The target is a GGDEF domain-containing protein from Acinetobacter, and the sequence used here may be just one domain of it.

Target: MGNRRFFFTQTENLLRENLVKSMSIIVLDIDHFKKMNDQYGHYIGDVLLQSFATTVKSNLREQDLFARMGGEEFVVVLNNTTEIESQIIAKRICRAVATSKTQVAHAVLSMTVSLGVVHQVLPTQNSLQSLLNRADRALYQAKTLGRNQVQLAS

Starting binder, a 70-residue minibinder: MYLEPGGGDPERQLAILILMNAAIRMREQAKTPEERRKAEEMLRLAKRAFETDDPDEAERLMRQVAEVAQ

Computed backbone of the complex, before any changes:
Amino acid sequence: MGNRRFFFTQTENLLRENLVKSMSIIVLDIDHFKKMNDQYGHYIGDVLLQSFATTVKSNLREQDLFARMGGEEFVVVLNNTTEIESQIIAKRICRAVATSKTQVAHAVLSMTVSLGVVHQVLPTQNSLQSLLNRADRALYQAKTLGRNQVQLAS
Amino acid sequence: MYLEPGGGDPERQLAILILMNAAIRMREQAKTPEERRKAEEMLRLAKRAFETDDPDEAERLMRQVAEVAQ
């Protein structure tokens, strides 16, 4: 409750005070990335991560935030977007990753990504944790339904 | 903007990212040089808080963000 509550409280206060009318969070997970590391080794895995990040970044605006959160897990926070715009952006990223090619030595490799999207009209009494949980559930659904797709949180 | 976290709790990292997003919006909407400098300082501090692997530094920096925001 202590330090974690502090960060959430400060962020929630800033959102209320600064006329942020909505936000969207996209959680992303590279499909089968552990298998690719196991097959090609960590050096090529790192090249794939860099290629992935470059592809995602090229489909975002300068003001959009894109961060790695774990090995193959990433988050996008979209500034000043509608729910429909967020869905369009997420689907564009999904397609861009699926059609990208990464040249490594004598092979051309490709990958796909699963995405969960949450959009929230502000102000809200929902916690930031609940928004993340909703996005994570949508991501899990994307994986369960066959990967390489976008799912929207309910 | 692409970011690598310093470490720590994923939920803390997300909160800082959302705060950075709000600071960017404040910078875009700033009507005076003072408002712009305030938003830029908030963004600078929050970015450091996201990137540090020291949880005490992260908390100190976020307290500074709150002070600047007022």
């Amino acid at each position: 409750m202590g330090n974690r509550r502090f960060f959430f409280t400060q962020t929630e206060n800033l959102l209320r005070e600064n006329l942020v009318k909505s936000m969207s969070i996209i959680v992303l997970d590279i499909d089968h990335f552990k298998k690719m590391n196991d097959q090609y080794g960590h050096y090529i895995g790192d090249v794939l991560l860099q290629s992935f990040a470059t592809t995602v970044k090229s489909n975002l605006r300068e003001q959009d935030l894109f961060a790695r959160m774990g090995g193959e897990e990433f988050v996008v926070v979209l500034n000043n977007t509608t729910e429909i715009e967020s869905q369009i952006i997420a689907k564009r990223i999904c397609r861009a990753v699926a059609t990208s090619k990464t040249q490594v030595a004598h092979a051309v490799l490709s990958m796909t990504v699963s995405l969960g999207v949450v959009h929230q009209v502000l102000p809200t009494q929902n916690s930031l944790q609940s928004l993340l949980n909703r996005a994570d559930r949508a991501l899990y659904q994307a994986k369960t339904l066959g990967r390489n797709q976008v799912q929207l949180a309910s | 903007m692409y970011l690598e976290p310093g470490g720590g709790d994923p939920e803390r990292q997300l909160a800082i990212l959302i705060l950075m997003n709000a600071a960017i919006r404040m910078r875009e909407q700033a009507k005076t040089p003072e408002e712009r400098r305030k938003a830029e300082e908030m963004l600078r501090l929050a970015k450091r808080a996201f990137e540090t692997d020291d949880p005490d530094e992260a908390e100190r920096l976020m307290r500074q963000v709150a002070e600047v925001a007022q």

The site combines an exposed strand edge around target Phe66 with a helical face bearing Phe7 and Leu14. The binder meets it with a short strand and three helices. Every structure and outcome here is computed, with no experimental confirmation.

Each variant adds binder mutations to the baseline, the best design so far.

## Positions 26, 50 and 66

Is p.Met26Glu + p.Phe50Tyr + p.Ala66Ile predicted to gain or lose affinity?

Result: It loses heavily, with no reliable bound structure. In the baseline, binder Met26 rests on target Asn18 and binder Phe50 on target Ala67, while binder Ala66 grazes target Gln10. Added polarity or bulk could be responsible.

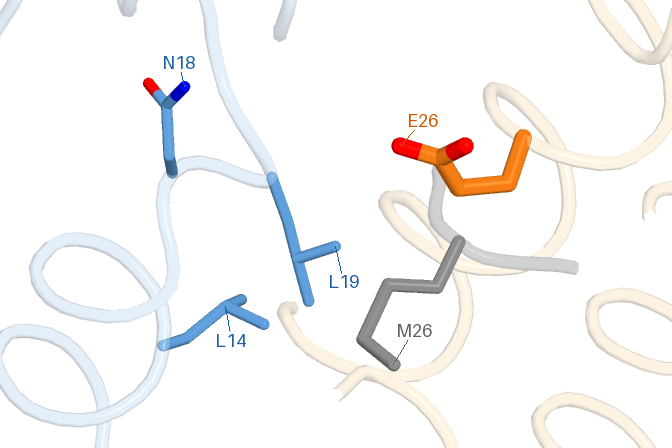
Close-up of p.Met26Glu with target Leu14, Asn18 and Leu19, showing the old side chain in gray, the new in orange and the target in blue. In every panel, a dashed line is a polar contact in that particular model; the text goes by what most predictions agree on, which may be fewer bonds.

## Positions 2 and 20

Which is predicted to bind more tightly, p.Tyr2Trp + p.Met20Ser or the baseline?

Result: The baseline, by far. Binder Tyr2 nestles against target Ala53, Phe66, Ala67 and Phe74, and binder Met20 brushes target Leu65. The variant finds no convincing placement. Tryptophan may be too large, though serine also removes nonpolar surface.

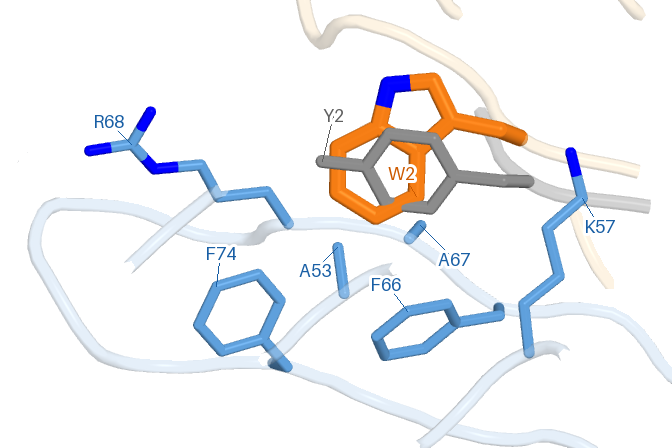
p.Tyr2Trp with target Ala53, Phe66, Ala67 and Phe74.

## Positions 3 and 22

Is predicted binding gained or reduced with p.Leu3Trp + p.Ala22Met?

Result: Reduced. Binder Leu3 makes backbone hydrogen bonds to target Phe66 and Arg68, but tryptophan keeps only the Phe66 link. Binder Met1 also loses its bond to target Glu62. Binder Met22 extends alanine's contact with target Leu14 to Leu15 and Val20, which apparently cannot offset the looser strand pairing.

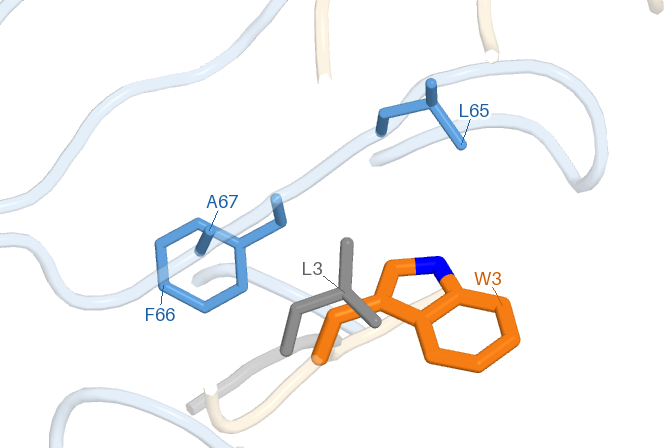
p.Leu3Trp with target Leu65, Phe66 and Ala67.

## Positions 14, 19 and 28

Should p.Leu14Tyr + p.Leu19Ile + p.Glu28Ile gain or lose affinity?

Result: It is predicted to lose a great deal and has no dependable pose. Binder Leu14 normally meets target Leu132, and binder Leu19 meets target Thr11 and Leu14, while binder Glu28 is peripheral. Reshaping either leucine might spoil the fit.

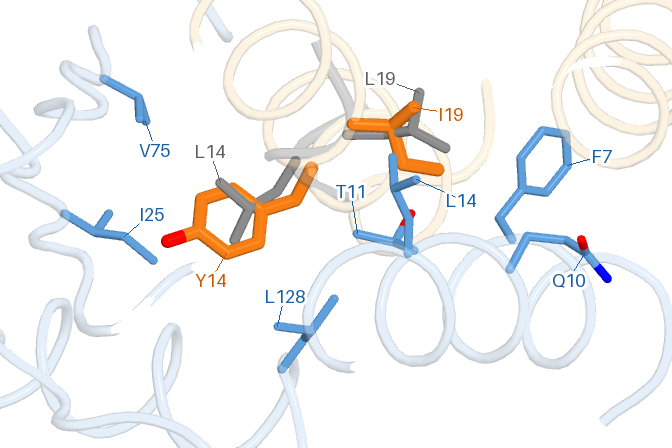
p.Leu14Tyr and p.Leu19Ile overlaid on the earlier pose, with target Thr11, Leu14, Val75 and Leu128.

## Position 12

Between p.Arg12Leu and the baseline, which has the tighter modelled binding?

Result: Neither; they look equivalent. Leucine leans on target Phe7 as arginine did, suggesting that the charge is dispensable. That ring gains contact with binder Glu59 but loses binder Ala15 and Ile16.

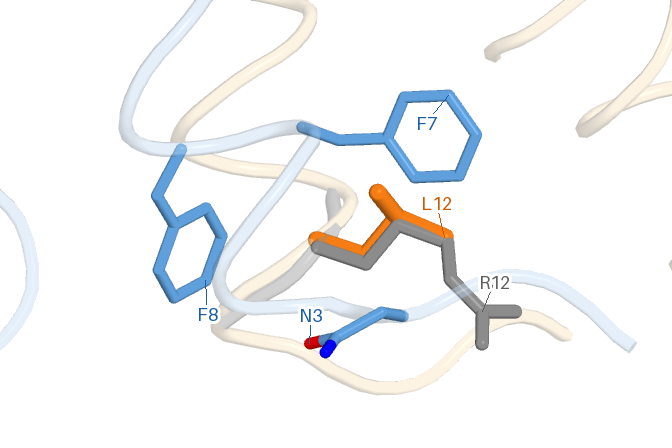
p.Arg12Leu with target Asn3, Phe7 and Phe8.

## Methionine at position 3

Does p.Leu3Met raise or reduce predicted binding?

Result: It reduces it sharply. The backbone bonds to target Phe66 and Arg68 survive, and only a distant hydrogen bond between binder Arg25 and target Asn80 disappears. The contacts don't explain so large a drop.

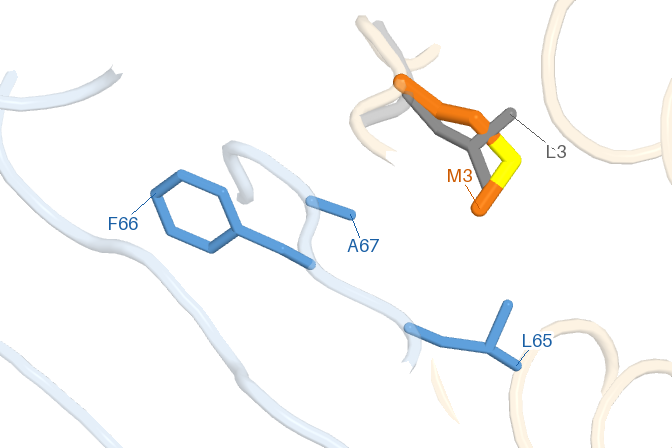
p.Leu3Met with target Leu65, Phe66 and Ala67.

## Glutamate at position 3

Is p.Leu3Glu expected to gain or lose affinity?

Result: It loses badly, and no trustworthy complex emerges. Glutamate has the same backbone groups that pair with target Phe66 and Arg68, so the side chain evidently matters. Considering tryptophan and methionine too, leucine's compact nonpolar shape may help position the strand.

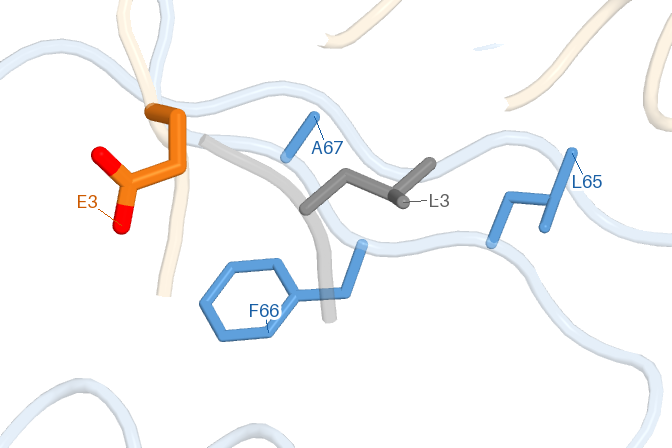
p.Leu3Glu overlaid on the earlier pose, with target Leu65, Phe66 and Ala67.

## Position 62

Which should bind more tightly, p.Met62Gln or the baseline?

Result: The baseline, by a wide predicted margin; the variant's placement is uncertain. Binder Met62 lies against target Phe6 and Phe7. Glutamine is similar in length, but its polar amide probably suits those rings less than methionine's greasy tip.

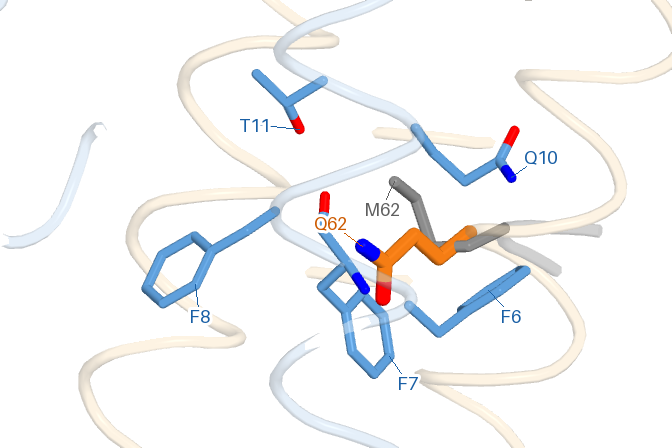
p.Met62Gln overlaid on the earlier pose, with target Phe6 and Phe7.

## Positions 2, 20 and 21

Is computed binding gained or reduced with p.Tyr2Phe + p.Met20Ile + p.Asn21Ser?

Result: Greatly reduced, without a credible pose. The mutations remove a hydroxyl from the binder ring beside target Phe74, add branching near target Leu65, and shorten the side chain facing target Val77 and Asn79. Their effects can't be separated here.

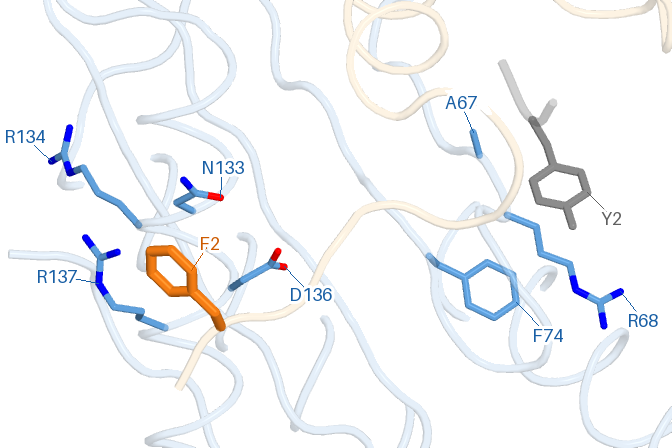
p.Tyr2Phe overlaid on the earlier pose, with target Ala67, Arg68 and Phe74.

## Positions 24, 26 and 28

Does p.Ile24Met + p.Met26His + p.Glu28Tyr gain or lose predicted affinity?

Result: It loses a lot. Binder Met24 retains contact with target Gln63 and Leu65, but binder His26 only skims target Asn18, and binder Tyr28 finds no lasting partner. Polar bonds appear elsewhere while the hydrogen bond to target Glu62 goes. These shifts offer no clear explanation.

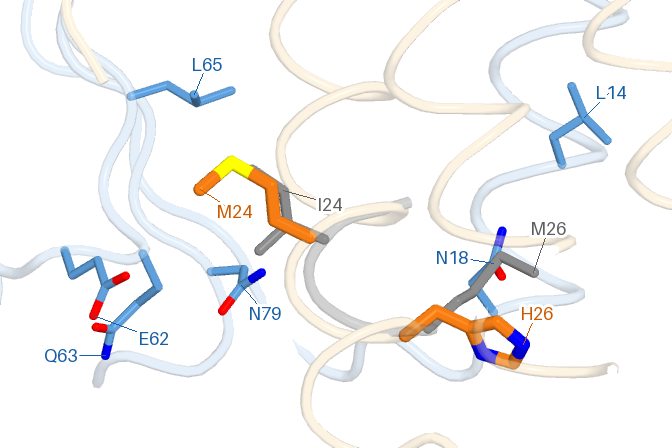
p.Ile24Met and p.Met26His with target Asn18, Gln63 and Leu65.

## Positions 15, 17 and 42

Which is the tighter binder in the prediction, p.Ala15Ser + p.Leu17Arg + p.Met42Leu or the baseline?

Result: The baseline, easily; the variant has no settled pose. Binder Ala15 tucks against target Phe7 and Phe8, binder Leu17 against target Ala67, and binder Met42 against target Leu14. Putting a hydroxyl and a charge into nonpolar surroundings is plausibly costly.

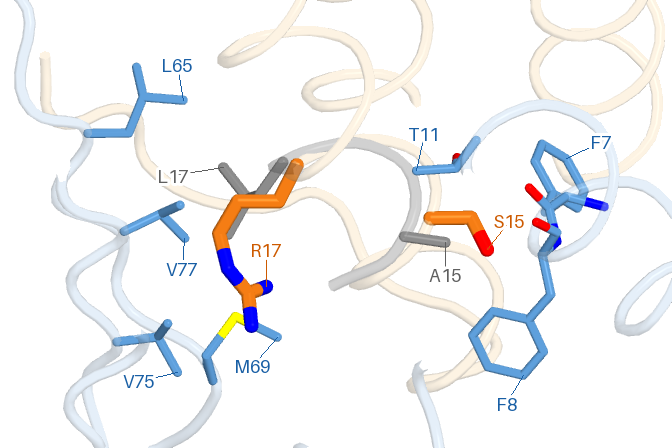
p.Ala15Ser and p.Leu17Arg overlaid on the earlier pose, with target Phe7, Phe8, Leu65 and Val75.

## Positions 25 and 55

Is predicted binding gained or reduced with p.Arg25Val + p.Pro55Glu?

Result: Gained, and this becomes the baseline. Binder Val25 gives up arginine's hydrogen bonds to target Asn79 and Asn80 but sits against target Val20 and Asn79. Binder Asn21 now bonds to that Asn79, and binder Glu55 comes just within reach of target Asn3 and Phe7. Compact packing may help, though neither mutation is tested alone.

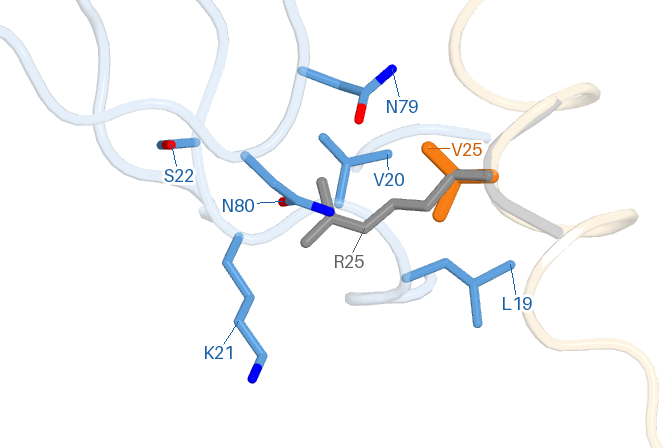
p.Arg25Val with target Val20, Asn79 and Asn80.

## Position 2

Should p.Tyr2Phe gain or lose affinity?

Result: Neither; predicted affinity is about unchanged, so tyrosine stays. Phenylalanine keeps the same contacts with target Ala53, Phe66, Ala67, Arg68 and Phe74. The hydroxyl seems optional, hinting that the earlier loss with this mutation involved its companions.

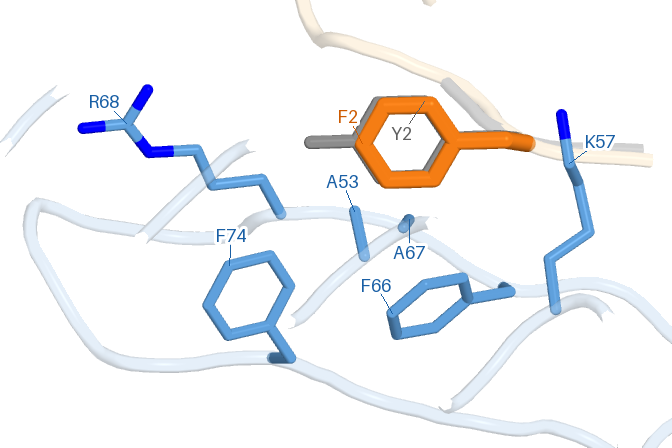
p.Tyr2Phe with target Ala53, Phe66, Arg68 and Phe74.

## Positions 1, 10 and 14

Which is expected to bind more tightly, p.Met1Gln + p.Pro10Glu + p.Leu14Tyr or the baseline?

Result: The baseline, by a long way, with the variant lacking a reliable pose. Binder Met1 covers target Leu65, binder Pro10 grazes target Met69, and binder Leu14 fits against target Val75 and Leu132. Both variants carrying Tyr14 fare poorly, which suggests crowding without proving it.

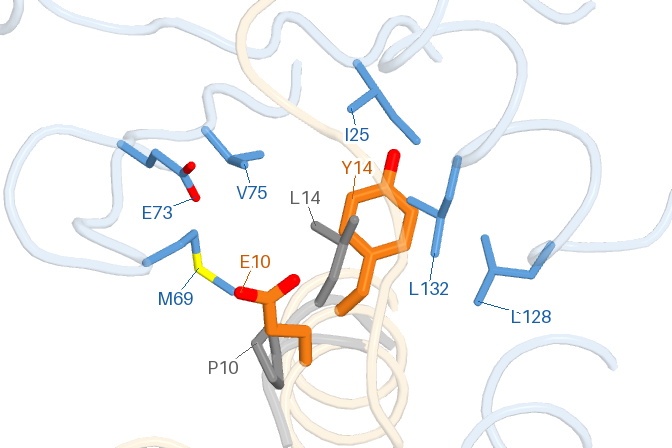
p.Leu14Tyr and p.Pro10Glu overlaid on the earlier pose, with target Met69, Val75 and Leu132.

## Positions 4 and 13

Does modelled binding rise or fall with p.Glu4Arg + p.Gln13Glu?

Result: Neither; it holds about level, and the baseline stays. Binder Glu4 lay against target Arg68, so arginine brings like charges together, perhaps tolerably in a flexible loop. Binder residue 13 hardly reaches target Met69 either way.

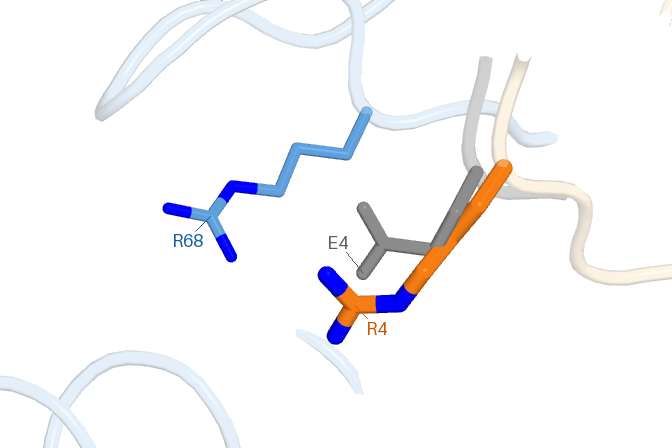
p.Glu4Arg with target Arg68.

## Positions 12, 17 and 62

Is p.Arg12Glu + p.Leu17Phe + p.Met62Leu predicted to gain or lose affinity?

Result: It loses. Binder Glu12 adds contact with target Arg4, and binder Phe17 with target Phe66. However, binder Leu62 keeps target Phe7 but lets go of Phe6, and binder Glu11 loses target Phe8 and Gln129. Thinner coverage of the aromatic patch may outweigh the additions.

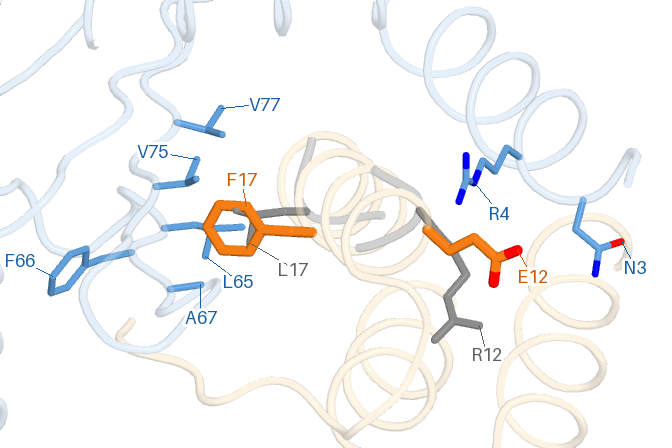
p.Leu17Phe and p.Arg12Glu with target Arg4, Leu65, Phe66 and Val77.

## Valine at position 12

Between p.Arg12Val and the baseline, which is predicted to bind more tightly?

Result: The variant, which becomes the baseline. Valine keeps target Phe7 and adds Arg4, while binder Leu19 and Met20 pick up target Gln10 and Leu65, respectively. Since leucine made little difference, valine's smaller branched shape probably matters beyond charge removal.

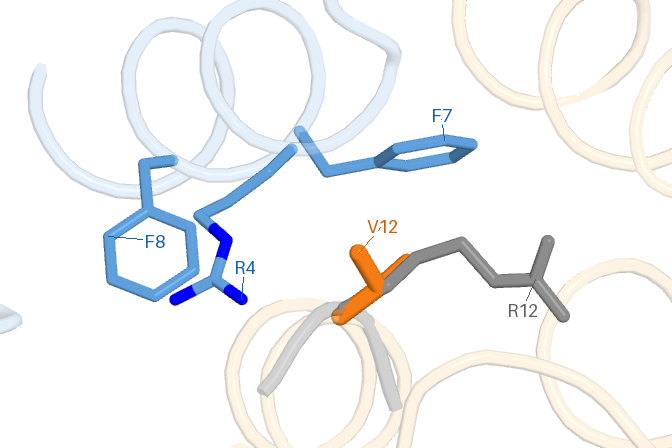
p.Arg12Val with target Arg4, Phe7 and Phe8.

## Positions 13, 21 and 22

Is computed binding gained or reduced with p.Gln13Lys + p.Asn21Ser + p.Ala22Val?

Result: Gained, and all three carry forward. Binder Ser21 hydrogen-bonds to target Asn79, now through the backbone too, and touches target Leu65 and Val77. Binder Val22 extends from target Leu14 to Leu15 and Val20, while binder Lys13 remains marginal. A snugger helix is plausible, but no mutation can claim sole credit.

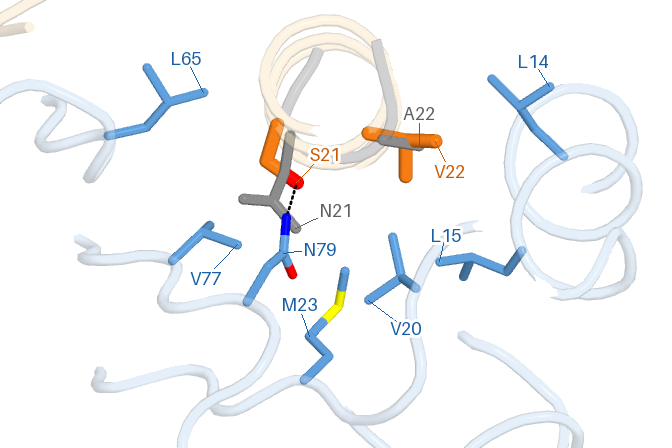
p.Asn21Ser and p.Ala22Val with target Leu14, Leu15, Val20, Val77 and Asn79.

## What this target wants

The best design carries p.Arg12Val + p.Gln13Lys + p.Asn21Ser + p.Ala22Val + p.Arg25Val + p.Pro55Glu. It is predicted to bind far better than the start, with a confidently modelled interface.

Final binder: MYLEPGGGDPEVKLAILILMSVAIVMREQAKTPEERRKAEEMLRLAKRAFETDDEDEAERLMRQVAEVAQ

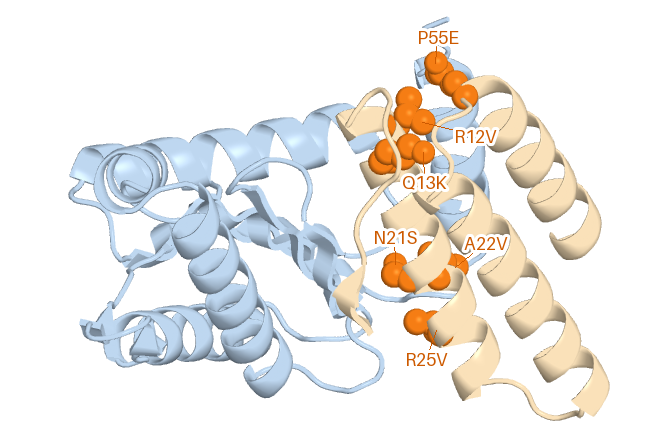
The final complex, with the target pale blue, the binder pale orange and side chains that differ from the start as orange spheres.

The predictions favor a binder strand paired with the target edge from Glu62 to Arg68, with tyrosine or phenylalanine at binder position 2 and leucine at 3. Against the target's Phe6 and Phe7 patch, they favor binder Val12 and Met62, with Ala15 tucked alongside.

Along the first helix, binder Leu14, Leu17, Ile18 and Leu19 supply nonpolar packing. Compact Val22 and Val25 appear to suit target Val20, and small polar Ser21 suits target Asn79, although those choices were tested only in groups. Binder positions 4 and 13 seem tolerant of charge changes.

The predictions argue against replacing binder Leu3 or putting glutamine at 62. More tentatively, they discourage bulkier rings at 2, 14 and 17, and polar side chains at 15 and 17.